The target was nucleoid-associated protein Caur_0522.

Target sequence: MNQRQLMQMAQQMQRQMQKVQEELAATIVEGTAGGGAITVKMNGHREVQSITISPEVVDPDDVEMLQDLLLVAINDASRKAQQLAEERMQPLTGGLKGLF

Starting binder sequence: MAEFLKRLARQAAARVPQYKPYLDQFIKLFDALANADDGGDKDPAYAAIFETYLGPLPADERRRLRREFERHKRSR

Co-folded model of the target and the binder:
Amino acid sequence: MNQRQLMQMAQQMQRQMQKVQEELAATIVEGTAGGGAITVKMNGHREVQSITISPEVVDPDDVEMLQDLLLVAINDASRKAQQLAEERMQPLTGGLKGLF
Amino acid sequence: MAEFLKRLARQAAARVPQYKPYLDQFIKLFDALANADDGGDKDPAYAAIFETYLGPLPADERRRLRREFERHKRSR
């Protein structure tokens, strides 16, 4: 390949990565806890978008259970967001594998 | 130049592992440029490809890599 072709490939890869970043920002994953009593929505950049809490798990005499459920739901959402980011990066690896 | 830029890309991938698949592809491009069969001066192409791969990186990493590239140019 010549220098011009290599620069065109670099520009294509940059554009593909920019598109992946935009898709991650727009894509929502959900983490849950307590059988769905708590739902945390994150985008692919791990930015929390919303939290939903069922009143059934809000007990003033047991705040620690609510905290534990929130931790589970947040970490579940975070793992899913990480997996989403890895999956969206996979085509970049595959797209150049046949060239080299 | 190719070995320097590949080292920078590997260091960046270690600091921002989420970007490793992207950065690994540029390591392949730098190798391909080193072996390109045209006879022209390759330094402008190295610089242009380097600037291209910086674009989507986090701002802190872009600044670090650009600083290292400029330091390397002055030391040669």

All structures and binding outcomes described here were predicted by computation, and none was measured.

## Variant 1: D37F/D38Y/G55Q

The binder's loop residue D38 lay against target N2 and Q3 and hydrogen-bonded to Q3, including its backbone. Its neighbor D37 grazed target M1, and G55 in helix 3 grazed target Q14. The changes were predicted to impair binding severely, and the binder could not be placed reliably. Two aromatic rings may have been a poor match for the target's polar N-terminus, though G55Q could also have contributed. The starting sequence remained the working design.

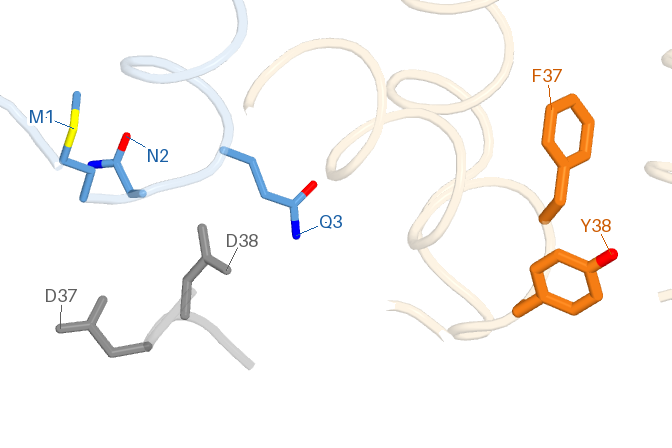
D38Y and D37F laid onto the earlier design's pose, with old side chains in gray, new ones in orange and target M1, N2 and Q3 in blue. In every panel, a dashed line is a polar contact in that particular model; the text counts only contacts that most of the models share.

## Variant 2: A48D/I49M

In binder helix 3, A48 touched target M7, and I49 sat against target L6, M7 and A10. Predicted affinity increased, and this became the working design. Both new residues kept the same partners, while binder L29 lost target M13 and binder A45 lost target Q3. Flexible methionine may have fitted this nonpolar patch better than branched isoleucine, but the contacts did not explain the gain or single out either change.

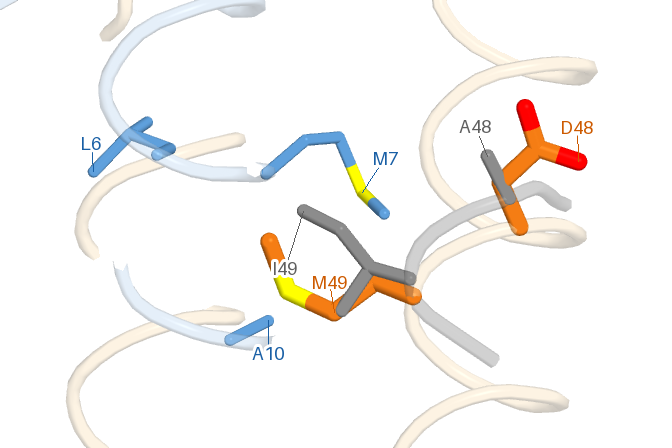
I49M and A48D beside target L6, M7 and A10.

## Variant 3: Q18E/T52S

Binder Q18 in helix 2 rested on target A85. In helix 3, T52 met target A10, Q11 and Q14, and its backbone hydrogen-bonded to Q14. Predicted affinity was essentially unchanged, and the variant was not kept. E18 still reached A85, whereas S52 retained only A10. A new hydrogen bond from the backbone of binder P56 to target Q21 may have offset the loss.

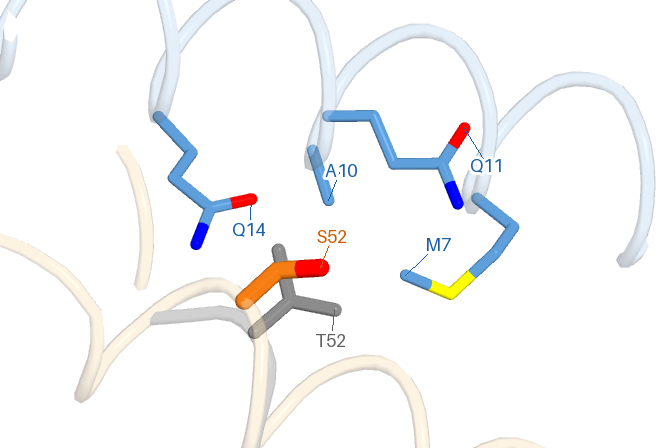
T52S beside target M7, A10, Q11 and Q14.

## Variant 4: Y22R/A32L

Both positions lay in binder helix 2, where Y22 covered target M13 and M17 and A32 touched target L6. Predicted affinity was far lower, with no dependable model of the complex, so the working design stood. Arginine may have brought a charge among the methionines, or leucine may have crowded a space suited to alanine.

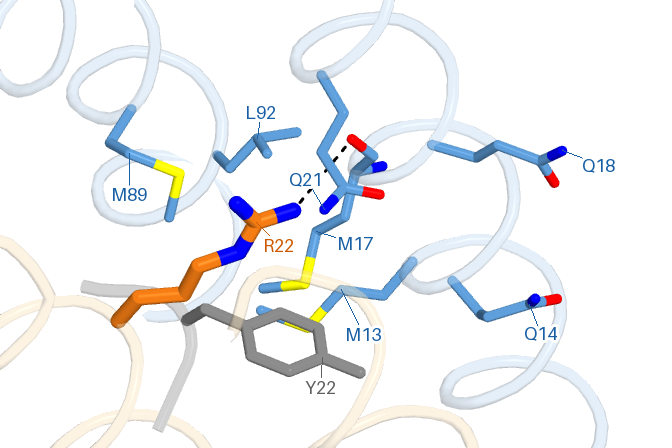
Y22R with nearby target residues, including M13, M17 and M89.

## Variant 5: Q18E/L33D/P56I

In binder helix 2, Q18 contacted target A85, and L33 contacted target Q3 and L6. The loop residue P56 lay against target Q14, M17 and Q18. This combination was predicted to impair binding greatly and yielded no trustworthy pose, so it was dropped. Since Q18E had been tolerated in variant 3, the likelier causes were a charge beside L6 or the loss of proline's constraint on the loop.

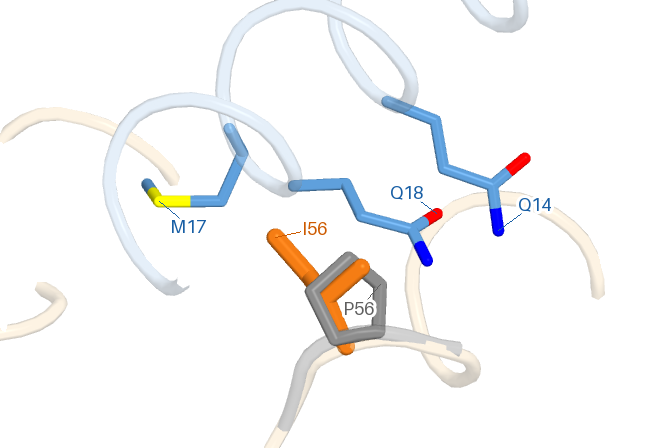
P56I beside target Q14, M17 and Q18.

## Variant 6: Y22I/F26S

These aromatic residues sat a turn apart on binder helix 2, Y22 against target M13 and M17, and F26 against target A10 and M13. Predicted affinity decreased sharply, the bound arrangement was uncertain, and neither change was kept. Removing both rings probably stripped much of the nonpolar surface that covered M13.

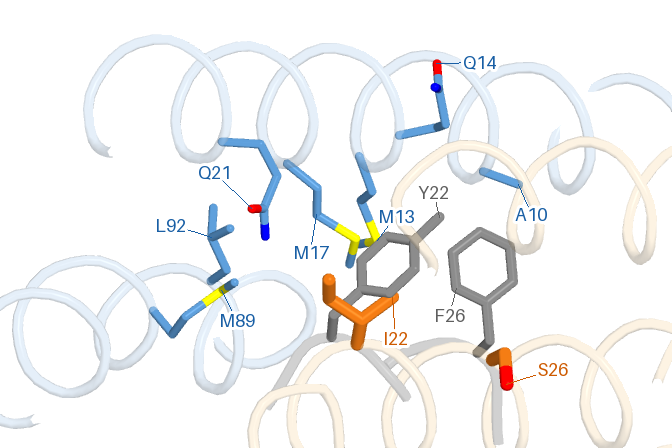
Y22I and F26S with nearby target residues, including A10, M13 and M17.

## Variant 7: Y19S/P56H

Binder Y19 in helix 2 leaned on target M17 and hydrogen-bonded to target Q21, while loop residue P56 met target Q14, M17 and Q18. The pair gave a much lower predicted affinity and no reliable pose, and was set aside. Serine was probably too short to do tyrosine's work, and histidine may have disturbed the loop's fit against M17.

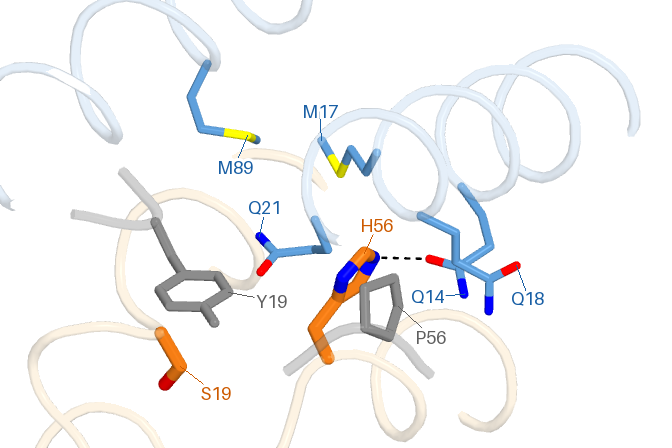
P56H and Y19S beside target Q14, M17, Q18, Q21 and M89.

## Variant 8: A36H/K42L

The binder's loop residue A36 made only glancing contact with target M1, N2, Q3 and L6, as did K42 in helix 3 with Q3. Predicted affinity decreased, leaving the working design in place. H36 settled against N2 and Q3, and L42 stayed marginal. Binder D38, however, lost its packing with N2 and Q3 and its hydrogen bond to the Q3 backbone, suggesting that histidine had displaced a more useful interaction.

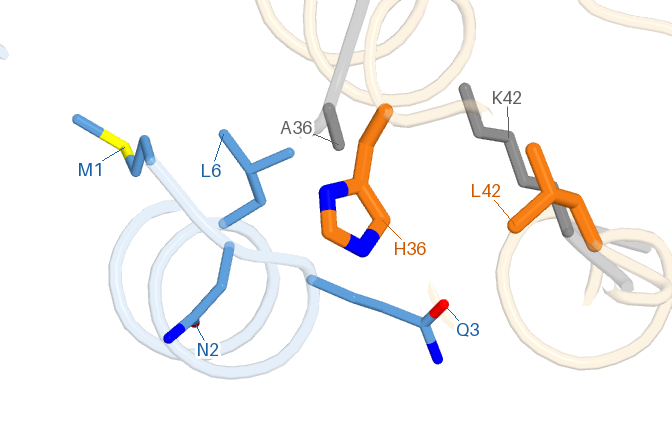
A36H and K42L beside target M1, N2, Q3 and L6.

## Variant 9: Y22V/T52Y

Binder Y22 lay over target M13 and M17, and T52 over target A10, Q11 and Q14. The changes were predicted to impair binding and were not retained. V22 kept both methionines and added target L92. Y52 kept the same neighbors but lost the backbone hydrogen bond to Q14, while binder D48 parted from target M7 and binder P56 from Q14. The bulky ring may have nudged helix 3 away, although the smaller residue at 22 could share the blame.

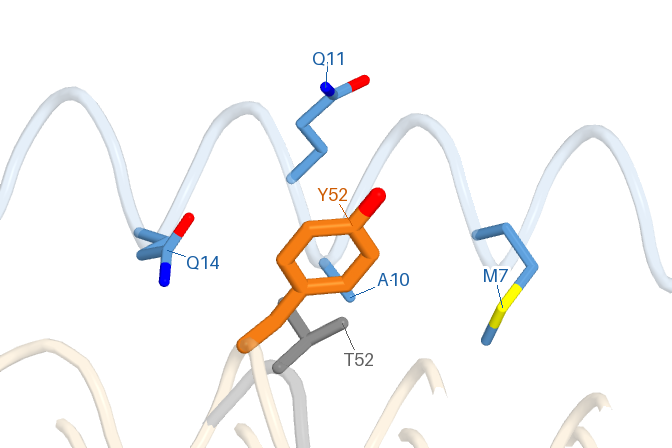
T52Y beside target M7, A10, Q11 and Q14.

## Variant 10: P21T/G39N

P21 in binder helix 2 touched target M89 and T93, and loop residue G39 brushed target Q3. Predicted affinity stayed about level, so the working design was retained. T21 contacted target L92 instead, N39 had no lasting partner, and binder Q25 lost its hydrogen bond to the backbone of target T93. Those original contacts therefore seemed replaceable.

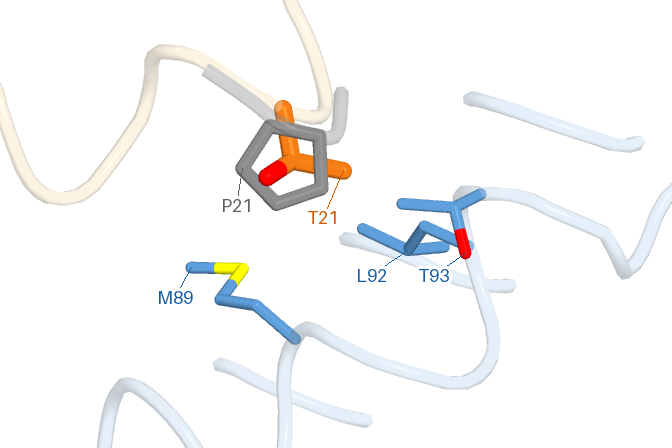
P21T beside target M89, L92 and T93.

## Variant 11: Y19H/P21I/L29W

Along binder helix 2, Y19 engaged target M17 and Q21, P21 met target M89 and T93, and L29 sat on target M9 and A10. Predicted affinity was far lower, no convincing complex emerged, and the variant was discarded. Tryptophan may have been too large for the space at 29, and histidine may not have reached Q21, but the effects could not be separated.

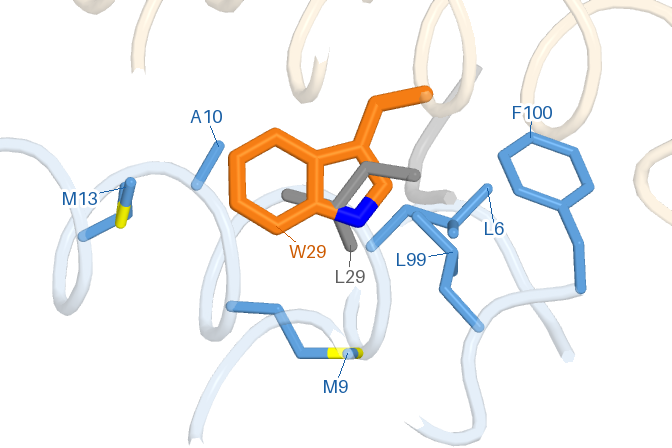
L29W beside target L6, M9, A10, M13, L99 and F100.

## Variant 12: V16Y/P21F

Binder V16, in a loop, had no persistent contact with the target, while P21 rested on target M89 and T93. The pair was predicted to improve binding greatly and became the working design. F21 lay against P91, L96, K97 and G98 in the target's C-terminal tail. Binder Q18 gained target M89 and a hydrogen bond to target Q82, and binder Q25 switched its hydrogen bond from the backbone of target T93 to that of L99. The ring plausibly gave the tail a broad surface to settle on. Y16 made no stable contact, though an indirect role remained possible.

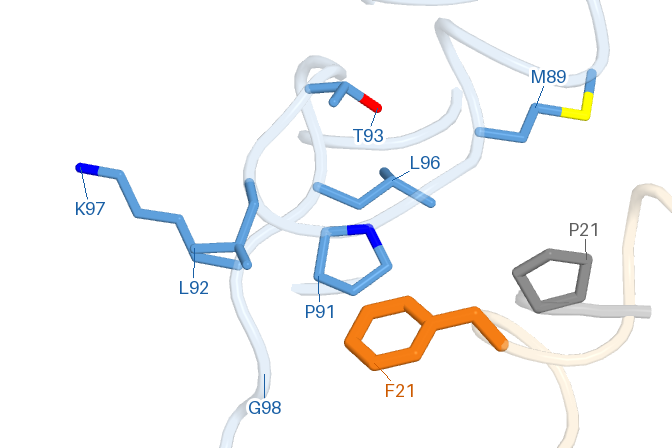
P21F with nearby target residues, including P91, L96, K97 and G98.

## Variant 13: I27E/M49I

I27 in binder helix 2 had no regular target partner, and M49 in helix 3 covered target L6, M7 and A10. Predicted affinity decreased steeply, and the changes were dropped. I49 kept the same partners and E27 gained none. Binder F21 traded target P91 and K97 for L92 and T93, and binder Q18 lost its bond to target Q82. This fitted a preference for methionine at 49, but glutamate might equally have unsettled the binder's own fold.

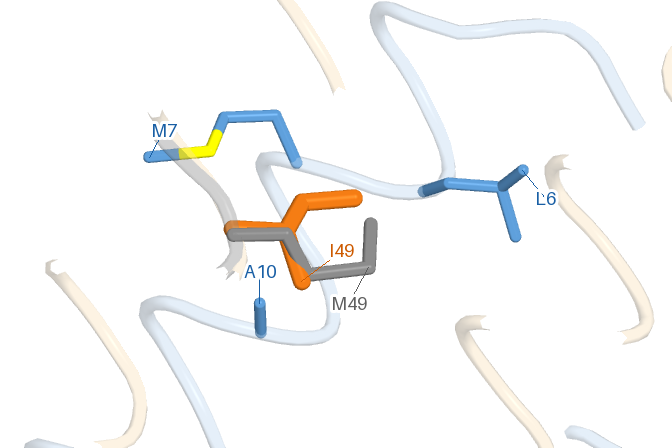
M49I beside target L6, M7 and A10.

## Variant 14: Y19W/L33I

Binder Y19 now touched target M17 and M89 and hydrogen-bonded to target Q21, while L33 met target Q3 and L6. Though chemically conservative, the changes were predicted to impair binding severely and were not kept. W19 touched the same residues without the hydrogen bond, and I33 only skimmed L6. Binder Q18 also lost target Q82 and M89, and F21 shifted along the tail. Tyrosine's hydroxyl, leucine's shape or both appeared to matter.

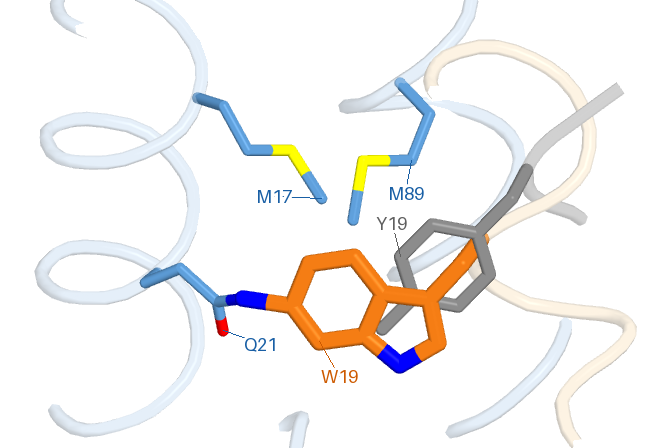
Y19W beside target M17, Q21 and M89.

## Variant 15: K28I/L33E

In binder helix 2, K28 lay against target F100, and L33 against target Q3 and L6. Predicted affinity was much lower, so the working design stood. I28 added target L96 and K97, and E33 added a hydrogen bond to Q3, but binder F21 lost L96 and K97 and binder Q18 lost its bond to target Q82. Isoleucine may have drawn the tail away from F21, and an acid beside L6 was again suspect.

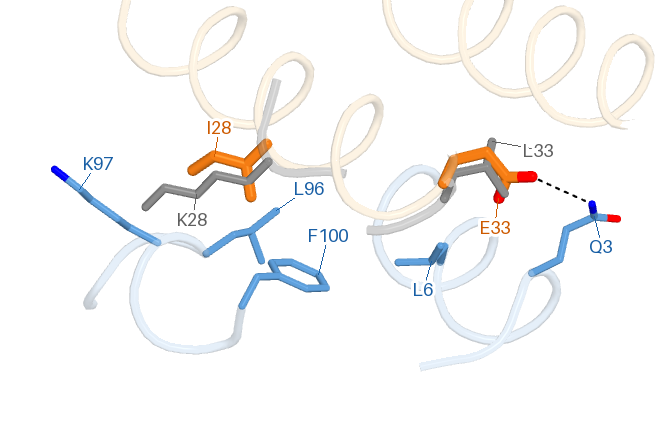
L33E and K28I beside target Q3, L6, L96, K97 and F100.

## Variant 16: A32V/G39Q

Binder A32 in helix 2 touched target L6, and loop residue G39 grazed target Q3. Predicted affinity decreased greatly, and neither change was carried forward. V32 still met L6 and Q39 found no steady partner, while binder Y19 lost target M17 and binder F21 lost target K97 and G98. Since replacing G39 had been tolerated in variant 10, extra bulk at 32 was the likelier cause, perhaps by tilting the helix.

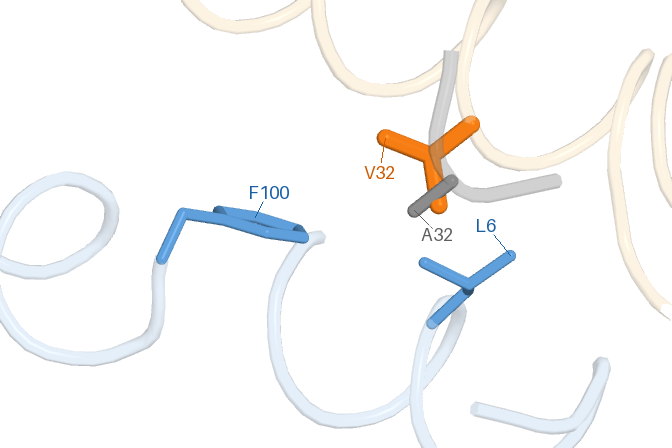
A32V beside target L6 and F100.

## Variant 17: D41N/T52L/Y53M

The binder's loop residue D41 brushed target Q3. In helix 3, T52 contacted target A10, Q11 and Q14, and Y53 had no consistent target contact. Predicted affinity was higher, and all three changes were kept. L52 lay against A10 and Q11 and preserved the backbone hydrogen bond to Q14, while neither N41 nor M53 held a target contact. Leucine may have suited the nonpolar surface around A10, but its contribution was not isolated.

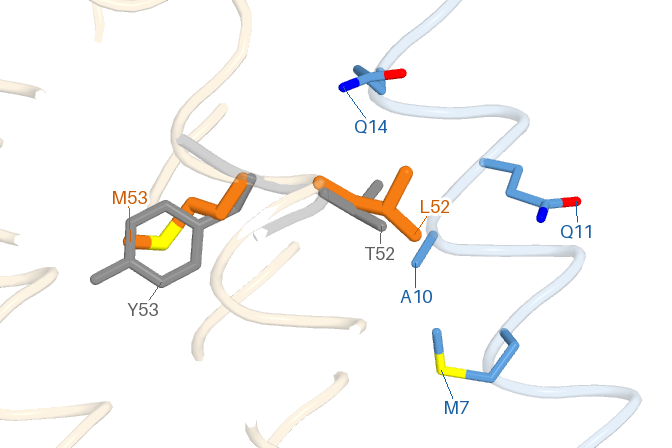
T52L and Y53M beside target M7, A10, Q11 and Q14.

## The final design

Variant 17 was the best overall, with a predicted affinity far higher than the starting binder's and a confidently modelled interface. It carried V16Y/P21F/D41N/A48D/I49M/T52L/Y53M, accumulated from variants 2, 12 and 17.

Final binder sequence: MAEFLKRLARQAAARYPQYKFYLDQFIKLFDALANADDGGNKDPAYADMFELMLGPLPADERRRLRREFERHKRSR

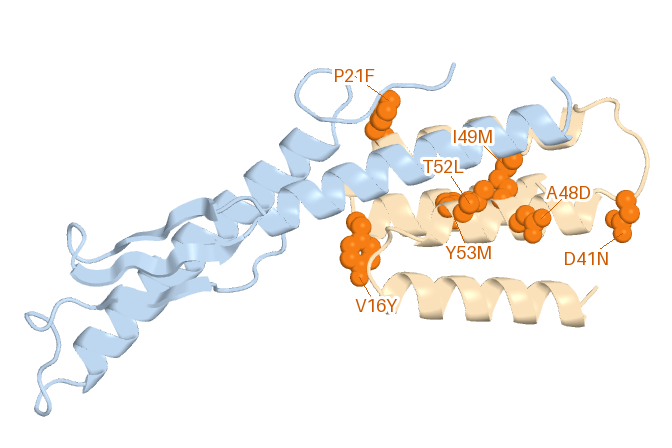
The final complex, with the target in pale blue, the binder in pale orange and side chains that differ from the start as orange spheres.

## What the predictions favored

The predictions favored nonpolar cover for the target's methionine-rich helix from L6 to M17. Binder helix 2 supplied aromatic rings at 22 and 26, leucines at 29 and 33 and a small alanine at 32, and helix 3 added methionine at 49 and leucine at 52, followed by loop proline 56. The largest gain came with phenylalanine at binder position 21 against the target's C-terminal tail. Hydrogen bonds bordered this core, from binder Q18 to target Q82, Y19 to target Q21, Q25 to the target L99 backbone and D38 to the target Q3 backbone.

The predictions disfavored variants with charge at binder positions 22, 27 or 33, added bulk at 29, 32 or loop positions 36 to 38, smaller residues at 22 or 26, or replacements for Y19, K28 or P56. Every change was tested alongside others, so these preferences remained inferences. New local contacts were a poor guide by themselves, as several variants gained them while loosening the hold of binder F21 or D38, and their predicted affinity decreased.